The target was the Stress responsive A/B Barrel Domain from Lewinellaceae.

Target sequence: MSNAPTPGMIHTVYFWLKPSLSEEERADFVRGAEQLGTVPEVLHFYGGAPAATESRDVTDHSFDYSIHLFFENEAAQLAYQLHPIHLKFVDEQAAKFAVVKVFDSKA

Starting nanobody, numbered sequentially along the chain: QVQLQESGGGLVQAGGSLRLSCTTSGFTSELMVDSWFRQAPGEEREFVGEINIGDGSTRYADSVKGRFTISRDNAKNTFYLQMNSLKTEDTAVYYCARGFAFFSVEVRRRSGIPWGQGTQVTVSS

Modelled complex:
């Protein structure tokens, strides 16, 4: 860890899932999303449902799940997107998505 | 799963116009885009433009912006590339593709949908 590459970018995704999904289907989505953290290019992975913070005009608790992935650079993020684990996640889970929003930022 | 068939290519003089069609069948989702790519001899396939299936928005490569327009007819499961003010540099085989909008163009080019035979566009001077 102390010798790991310094993150150069953060890839953040918010998912809104179809309302018709069962709890089992929602749990399977989470299992699948957590596998994304095992891709070798991912330096850090954090995922979660909305936290129970105070509702304010600027807070948006309406998403179902978010993921936050740290990469050394844009090339590493591209390699992640092409990785079989990521492609499998999309293949297995994309039918469940209602809205997907991607935020890529410099670290 | 997704089947795409290009048509409408041909020979046209520079400054002319041509409309390509892509008929689609199989899986679709409002999270997908319908795209056009092209490949000239000795070059890699390049992105031309796309239309978002969900909201109908379009975007184009800089080299064709203002000259090419993409549209879709949902009743016919067909989308189009209208090419105006054609240049000799537009000569290529044109391919259509469908993929998820949340993938980058580079990922969509490399993964997923098999490429068909395409349709040849030749622009003479």
């Amino acid at each position: 860890m102390s010798n790991a590459p310094t993150p150069g970018m953060i890839h953040t995704v918010y998912f809104w899932l179809k309302p018709s999904l069962s709890e089992e289907e929602r749990a399977d989505f989470v299992r699948g999303a957590e596998q994304l953290g095992t891709v070798p290019e991912v330096l850090h992975f954090y995922g979660g449902a909305p936290a129970a913070t105070e509702s304010r005009d600027v807070t948006d608790h309406s998403f179902d799940y978010s993921i936050h992935l740290f990469f050394e650079n844009e090339a590493a993020q591209l390699a992640y997107q092409l990785h079989p684990i990521h492609l499998k996640f999309v293949d297995e889970q994309a039918a469940k998505f209602a809205v997907v929003k991607v935020f890529d930022s410099k670290a | 799963q997704v089947q795409l068939q290009e048509s409408g290519g041909g020979l046209v003089q520079a400054g002319g116009s041509l409309r390509l069609s892509c008929t689609t069948s199989g899986f679709t989702s409002e999270l997908m885009v319908d795209s056009w790519f092209r490949q000239a001899p000795g070059e890699e396939r390049e992105f031309v433009g796309e239309i978002n299936i969900g909201d109908g928005s379009t975007r184009y490569a800089d080299s064709v912006k203002g000259r090419f327009t993409i549209s879709r007819d949902n009743a016919k499961n067909t989308f189009y590339l209208q090419m105006n003010s054609l240049k000799t540099e537009d000569t290529a085989v044109y391919y259509c593709a469908r993929g998820f909008a949340f993938f980058s163009v580079e990922v969509r080019r490399r993964s997923g949908i098999p490429w068909g035979q395409g349709t040849q566009v030749t622009v003479s001077s």

Every complex described here was modelled, and every binding outcome is a prediction drawn from those models rather than a measurement.

## Variant 1: L31F

The sequence containing L31F was predicted to bind far more loosely than the starting design, which served as the first template. In CDR1, the binder's L31 had rested against the target's F97. With phenylalanine there, the nanobody could not be placed reliably, so a poor fit of the larger ring was only an inference. Leucine stayed.

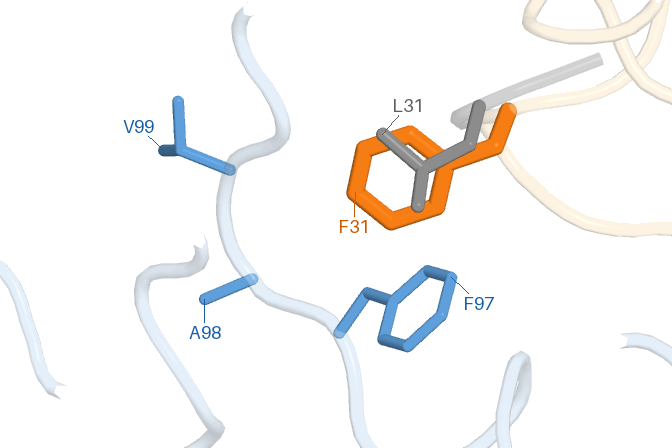
L31F beside target F97, A98 and V99, with the old side chain in gray, the new one in orange and target residues in blue. Here and below, any dashes link polar atoms that lie close in one sampled model; the text goes by what most predictions agree on, which may be fewer bonds.

## Variant 2: E106V

Predicted affinity for the E106V variant went down. The binder's E106, in CDR3, had lain against the target's L78, a contact that glutamate can make through its methylene groups. Valine is more hydrophobic but shorter and may have lacked the reach, although no dependable model of the complex emerged to show this. The template kept E106.

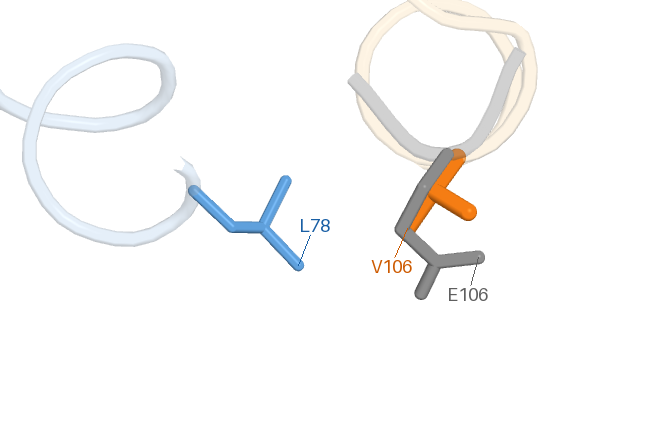
E106V shown with target L78.

## Variant 3: S111L

The computed binding outcome for S111L, with the template as the point of comparison, was a gain. This CDR3 position touched the target's L87 both before and after the mutation. A small polar side chain had given way to a hydrocarbon one, which probably made a better partner for a leucine on a target helix. The variant became the template.

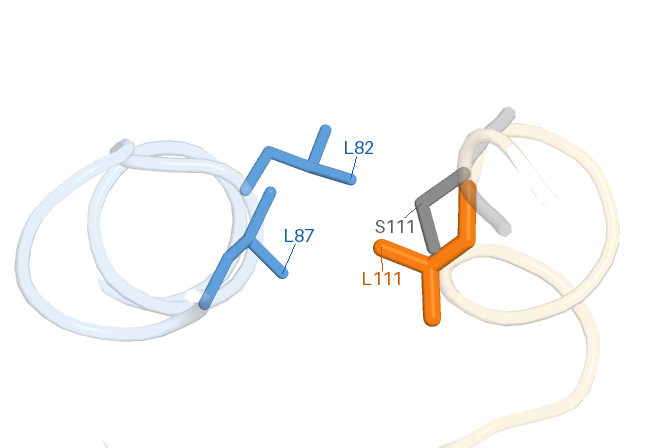
S111L shown with target L82 and L87.

## Variant 4: L111W

The sequence containing L111W was expected to bind more loosely than the new template. Tryptophan met the target's L87 as leucine had, and found no additional partner. The contacts left the loss unexplained, though a broad, rigid indole may have been more than this spot could comfortably use. L111 was retained.

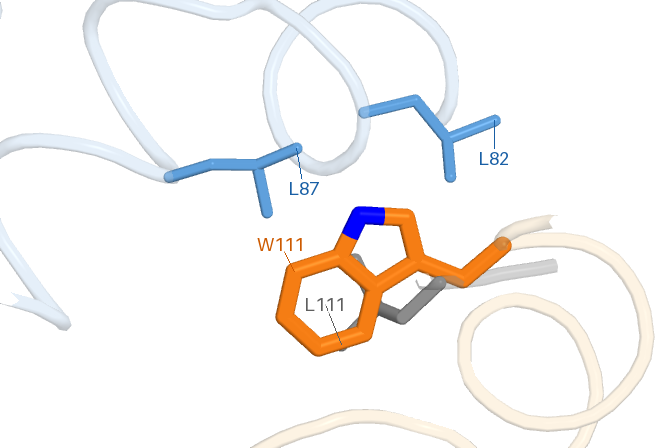
L111W next to target L82 and L87.

## Variant 5: F100W

Predicted affinity for the F100W variant went up. The binder's F100, in CDR3, had lain across the target's V90 and A94, and tryptophan kept both partners. These small, nonpolar helical residues plausibly offered a surface that the wider ring covered more fully. W100 joined L111 in the template.

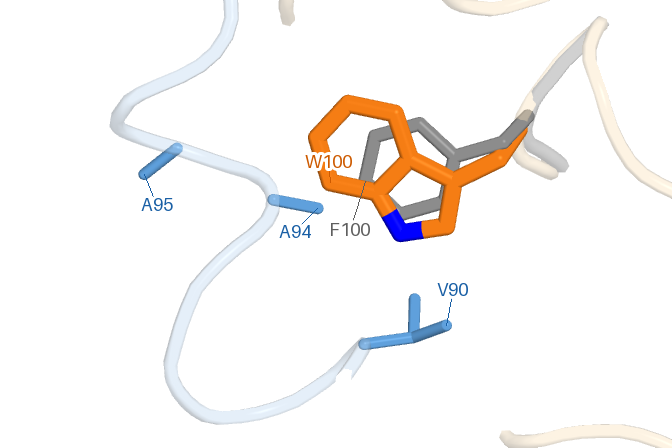
F100W with target V90, A94 and A95.

## Variant 6: S104I/R110F

Against the template, the modelled outcome for S104I/R110F was a large loss. In CDR3, S104 had only grazed the target's Q81, while R110 had leaned on the target's L82. The pair of mutations replaced a hydroxyl and a positive charge with hydrophobic groups, and the resulting binding geometry was uncertain. Neither could be blamed individually, and both were dropped.

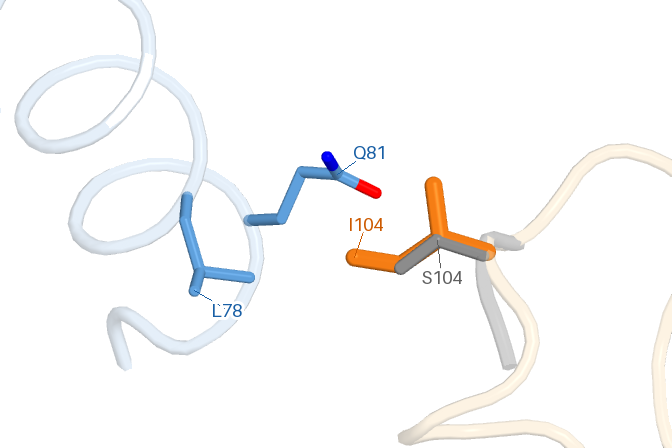
S104I near target L78 and Q81, with the variant laid onto the earlier design's pose.

## Variant 7: W100L/F102Y

The sequence containing W100L/F102Y was predicted to bind much more loosely. Where the binder's W100 had covered target V90 and A94, leucine merely brushed V90. Tyrosine at CDR3 position 102 kept the phenylalanine's contacts with target V90 and F97, added target H86 and V100, and formed a hydrogen bond to H86. The binder's F103 also reached target L87.

These additions did not rescue the variant. Reduced coverage at binder position 100 may have contributed, but the two mutations could not be separated here. The template was unchanged.

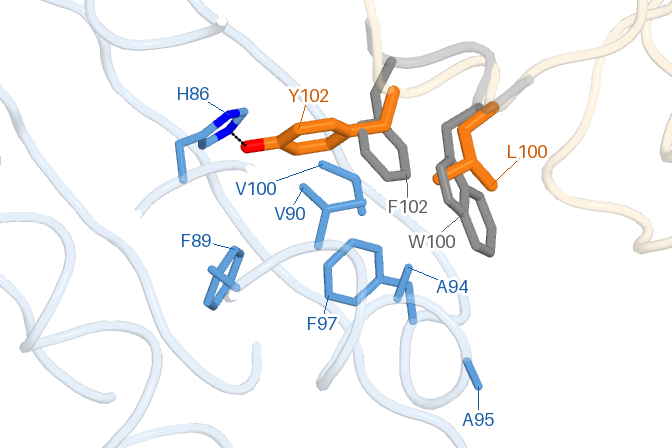
W100L/F102Y among target H86, V90, A94, F97 and V100.

## Variant 8: F102V/F103L

Predicted affinity for the F102V/F103L variant fell sharply. Valine at 102 still met target V90 and F97 and also touched target V100. At the neighbouring CDR3 position, leucine held on to target V90 but lost the phenylalanine's contact with H86, while the binder's W100 gained target A95. Two aromatic rings had gone at once, so the cost of each was unresolved. The pair was not adopted.

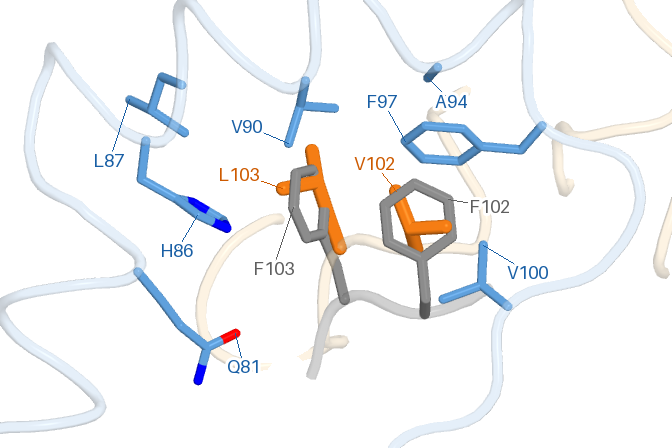
F102V/F103L among target H86, L87, V90, F97 and V100.

## Variant 9: F102L

The computed outcome for F102L, relative to the template, was a large loss. Leucine preserved the contacts with target V90 and F97 and added target V100. Elsewhere, the binder's F103 met target L87, and its S104 formed backbone and side-chain hydrogen bonds with target Q81. Nothing in these contacts accounted for the loss. One inference was that a flat phenyl ring fitted against V90 and the aromatic F97 in a way a branched chain could not. F102 stayed.

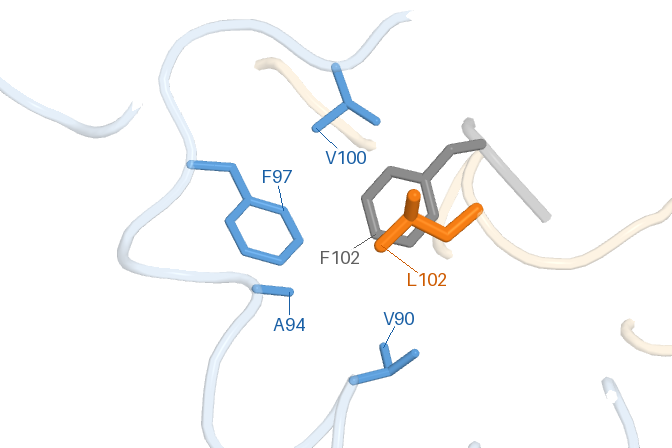
F102L with target V90, A94, F97 and V100.

## Variant 10: F27I/F102L

The sequence containing F27I/F102L was expected to bind far more loosely. The binder's F27, in CDR1, had touched target A95, and its F102 had sat against target V90 and F97. The variant gave no trustworthy bound arrangement. Because F102L had been very costly alone, the result said little about F27I. Both phenylalanines were kept.

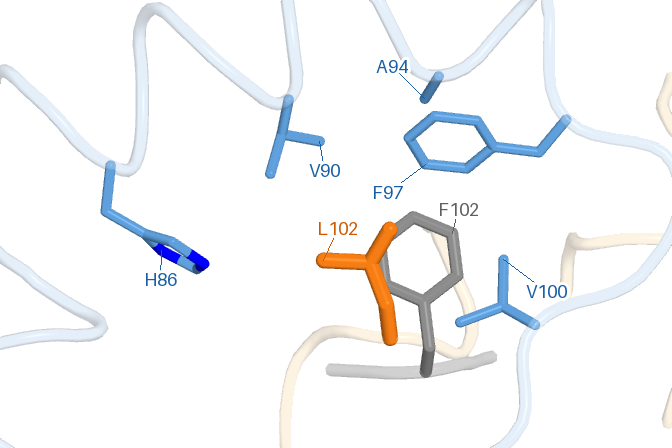
F102L with target H86, V90, A94, F97 and V100.

## Variant 11: L31G

Predicted affinity for the L31G variant dropped steeply. In the template, the binder's L31 bridged the target's loop residue F97 and strand residue A98. Glycine made no lasting contact with the target. New contacts from binder W100 to target A95, and from binder F102 to target F15 and H86, did not compensate. The missing hydrophobic side chain was the likely cause, perhaps compounded by a more flexible CDR1. The template kept L31.

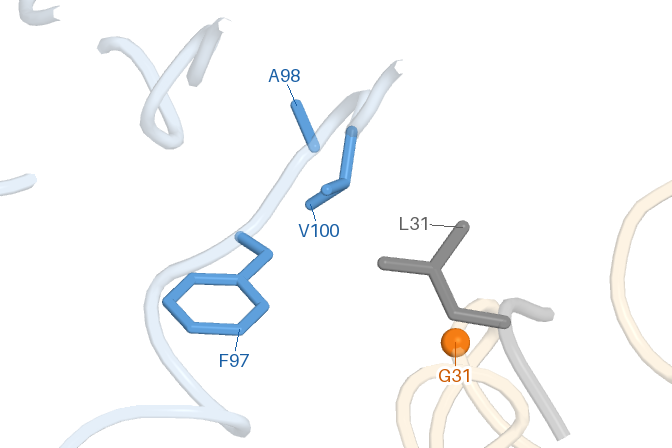
L31G beside target F97, A98 and V100.

## Variant 12: W100V

With the template as the reference, the modelled outcome for W100V was a large loss. The binder's tryptophan had spanned target V90 and A94, and the valine variant had no reliable placement. A short, β-branched side chain probably could not cover the same stretch, in keeping with the earlier preference for tryptophan over phenylalanine. W100 remained.

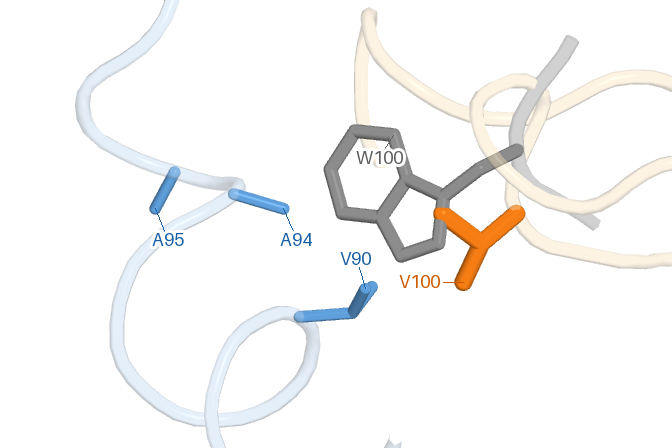
The binder mutation W100V with target V90, A94 and A95.

## Variant 13: F102Q

The sequence containing F102Q was predicted to bind much more loosely. The mutation put a polar amide where the binder's ring had met target V90 and F97, whose side chains offer no conventional hydrogen-bond partners. Burying an amide there would presumably be costly, but the model was too uncertain to show where it lay. The variant was set aside.

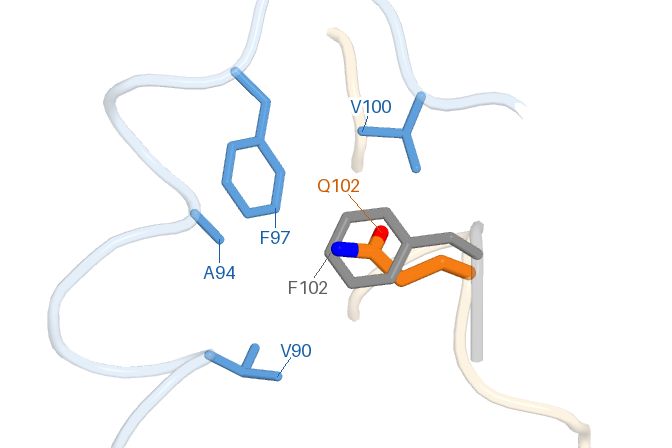
F102Q near target V90, A94, F97 and V100.

## Variant 14: L31F

Predicted affinity for L31F, now made in the template carrying W100 and L111, went down sharply. This time the contacts could be read: phenylalanine kept the leucine's target partners, F97 and A98, and extended to V99. Touching more of the target evidently did not amount to fitting it better, and the position seemed sensitive to side-chain shape. Leucine was again retained.

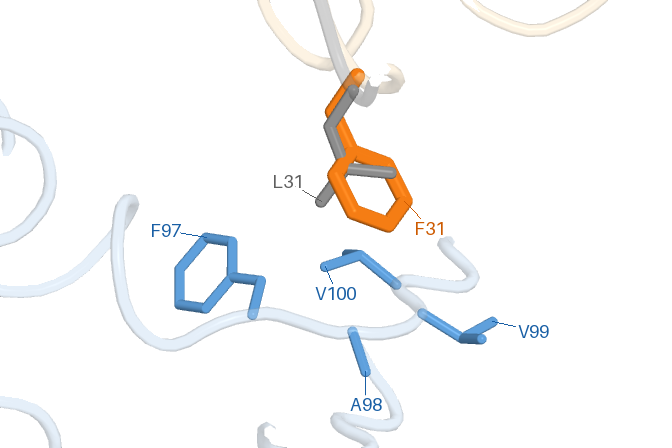
L31F beside target F97, A98, V99 and V100.

## Variant 15: F102Y

The computed outcome for F102Y alone, compared with the template, was a large loss. Tyrosine remained against target V90 and F97 and reached target V100, but showed no hydrogen bond to H86. Meanwhile, the binder's W100 lost its contact with target V90. The added hydroxyl may have been hard to accommodate without disturbing nearby packing. The result also meant that the loss in variant 7 could not be assigned to W100L. F102 was kept.

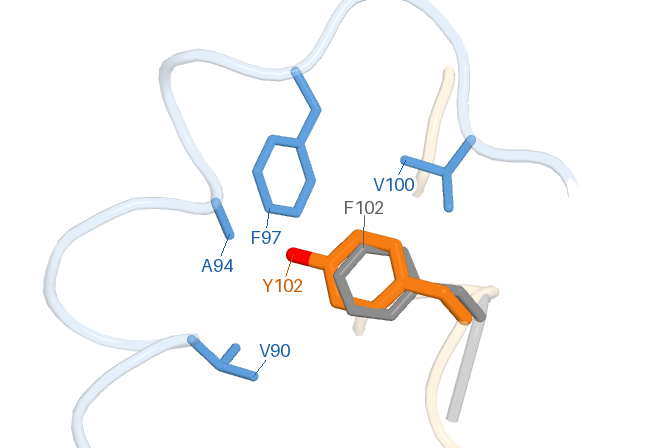
F102Y with target V90, A94, F97 and V100.

## Variant 16: V107Y

The sequence containing V107Y was expected to bind far more loosely. The binder's V107, in CDR3, had nestled against the helical target residues Q81 and L82. Tyrosine may have been too bulky for that space, although the lack of a credible bound structure left this unconfirmed. Valine stayed in the template.

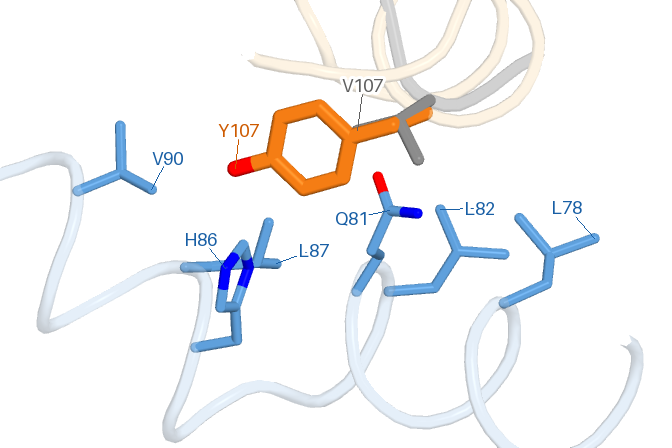
V107Y among target L78, Q81, L82, H86 and L87.

## Variant 17: L31Y/L111I

Predicted affinity for the L31Y/L111I variant fell a long way. The binder's L31 had contacted target F97 and A98, and its L111 had contacted target L87. Neither replacement could be positioned with confidence. The earlier results with phenylalanine made the ring at 31 a reasonable suspect, but neither mutation was tested alone. The template stood.

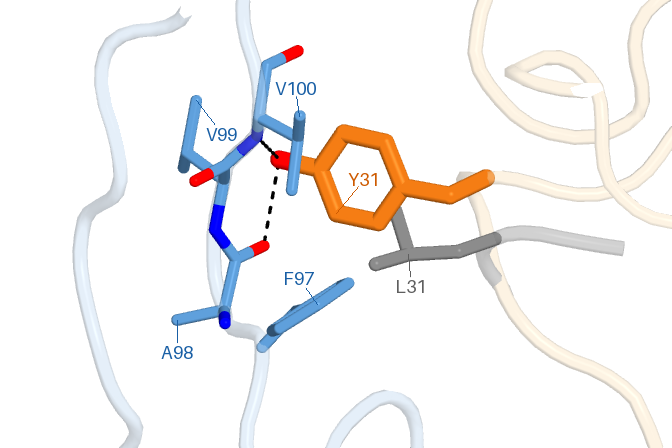
L31Y beside target F97, A98, V99 and V100.

## Variant 18: F103L/L111A

The modelled outcome for F103L/L111A, set against the template, was a gain. The binder's F103 had touched target H86 and V90, whereas leucine touched only V90. Alanine at 111 still reached target L87, and the binder's W100 extended to target A95. The smaller side chains may have let CDR3 settle more favourably, but neither mutation could be credited alone. The A95 contact was not a sufficient explanation, having also appeared in variants 8 and 11. Both mutations were carried forward.

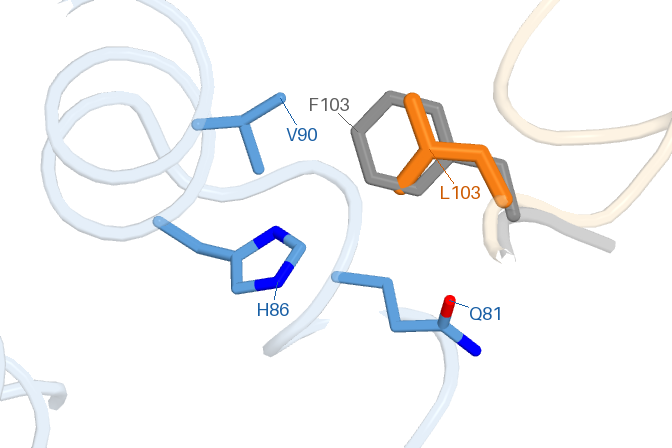
F103L with target Q81, H86 and V90.

## The resulting design

The best design overall was variant 18, which differed from the start by F100W/F103L/S111A. Its predicted binding was far better than that of the starting design, and its interface was modelled with confidence.

Final sequence: QVQLQESGGGLVQAGGSLRLSCTTSGFTSELMVDSWFRQAPGEEREFVGEINIGDGSTRYADSVKGRFTISRDNAKNTFYLQMNSLKTEDTAVYYCARGWAFLSVEVRRRAGIPWGQGTQVTVSS

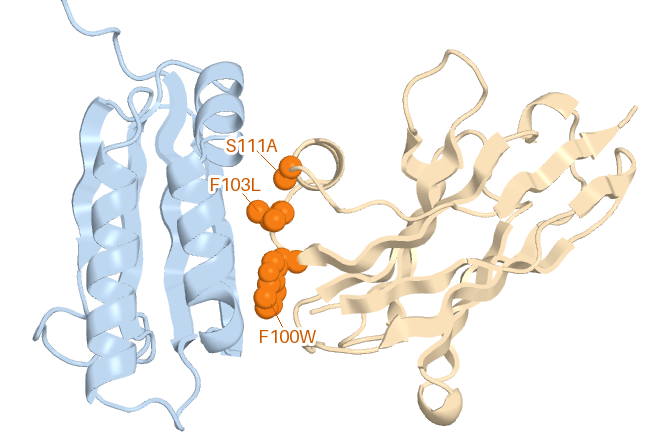
The whole final complex, with the target in pale blue, the binder in pale orange and the side chains that differ from the start as orange spheres.

## What the target wanted

The predictions favoured a largely hydrophobic interface with closely matched side-chain shapes, centred on binder positions 31, 100 and 102. Position 100 did best with a broad tryptophan over target V90, A94 and A95. Position 102 called for phenylalanine against target V90, A94 and F97, with leucine, glutamine and even tyrosine each faring much worse. Position 31 preferred leucine against target F97 and A98, over either glycine or an aromatic ring.

Around this centre, the models favoured small or medium nonpolar binder residues: V107 against target Q81 and L82, and the combination of L103 on target V90 with A111 on target L87. At 111, leucine also outperformed both serine and tryptophan. The binder's E106 was preferred to valine beside target L78. Its F27 and R110 retained their contacts with target A95 and L82, respectively, though neither was tested alone.

The predictions argued against shrinking the central aromatics, adding polarity at binder position 102, or placing large rings at 31, 107 or 111, even where a replacement touched more of the target.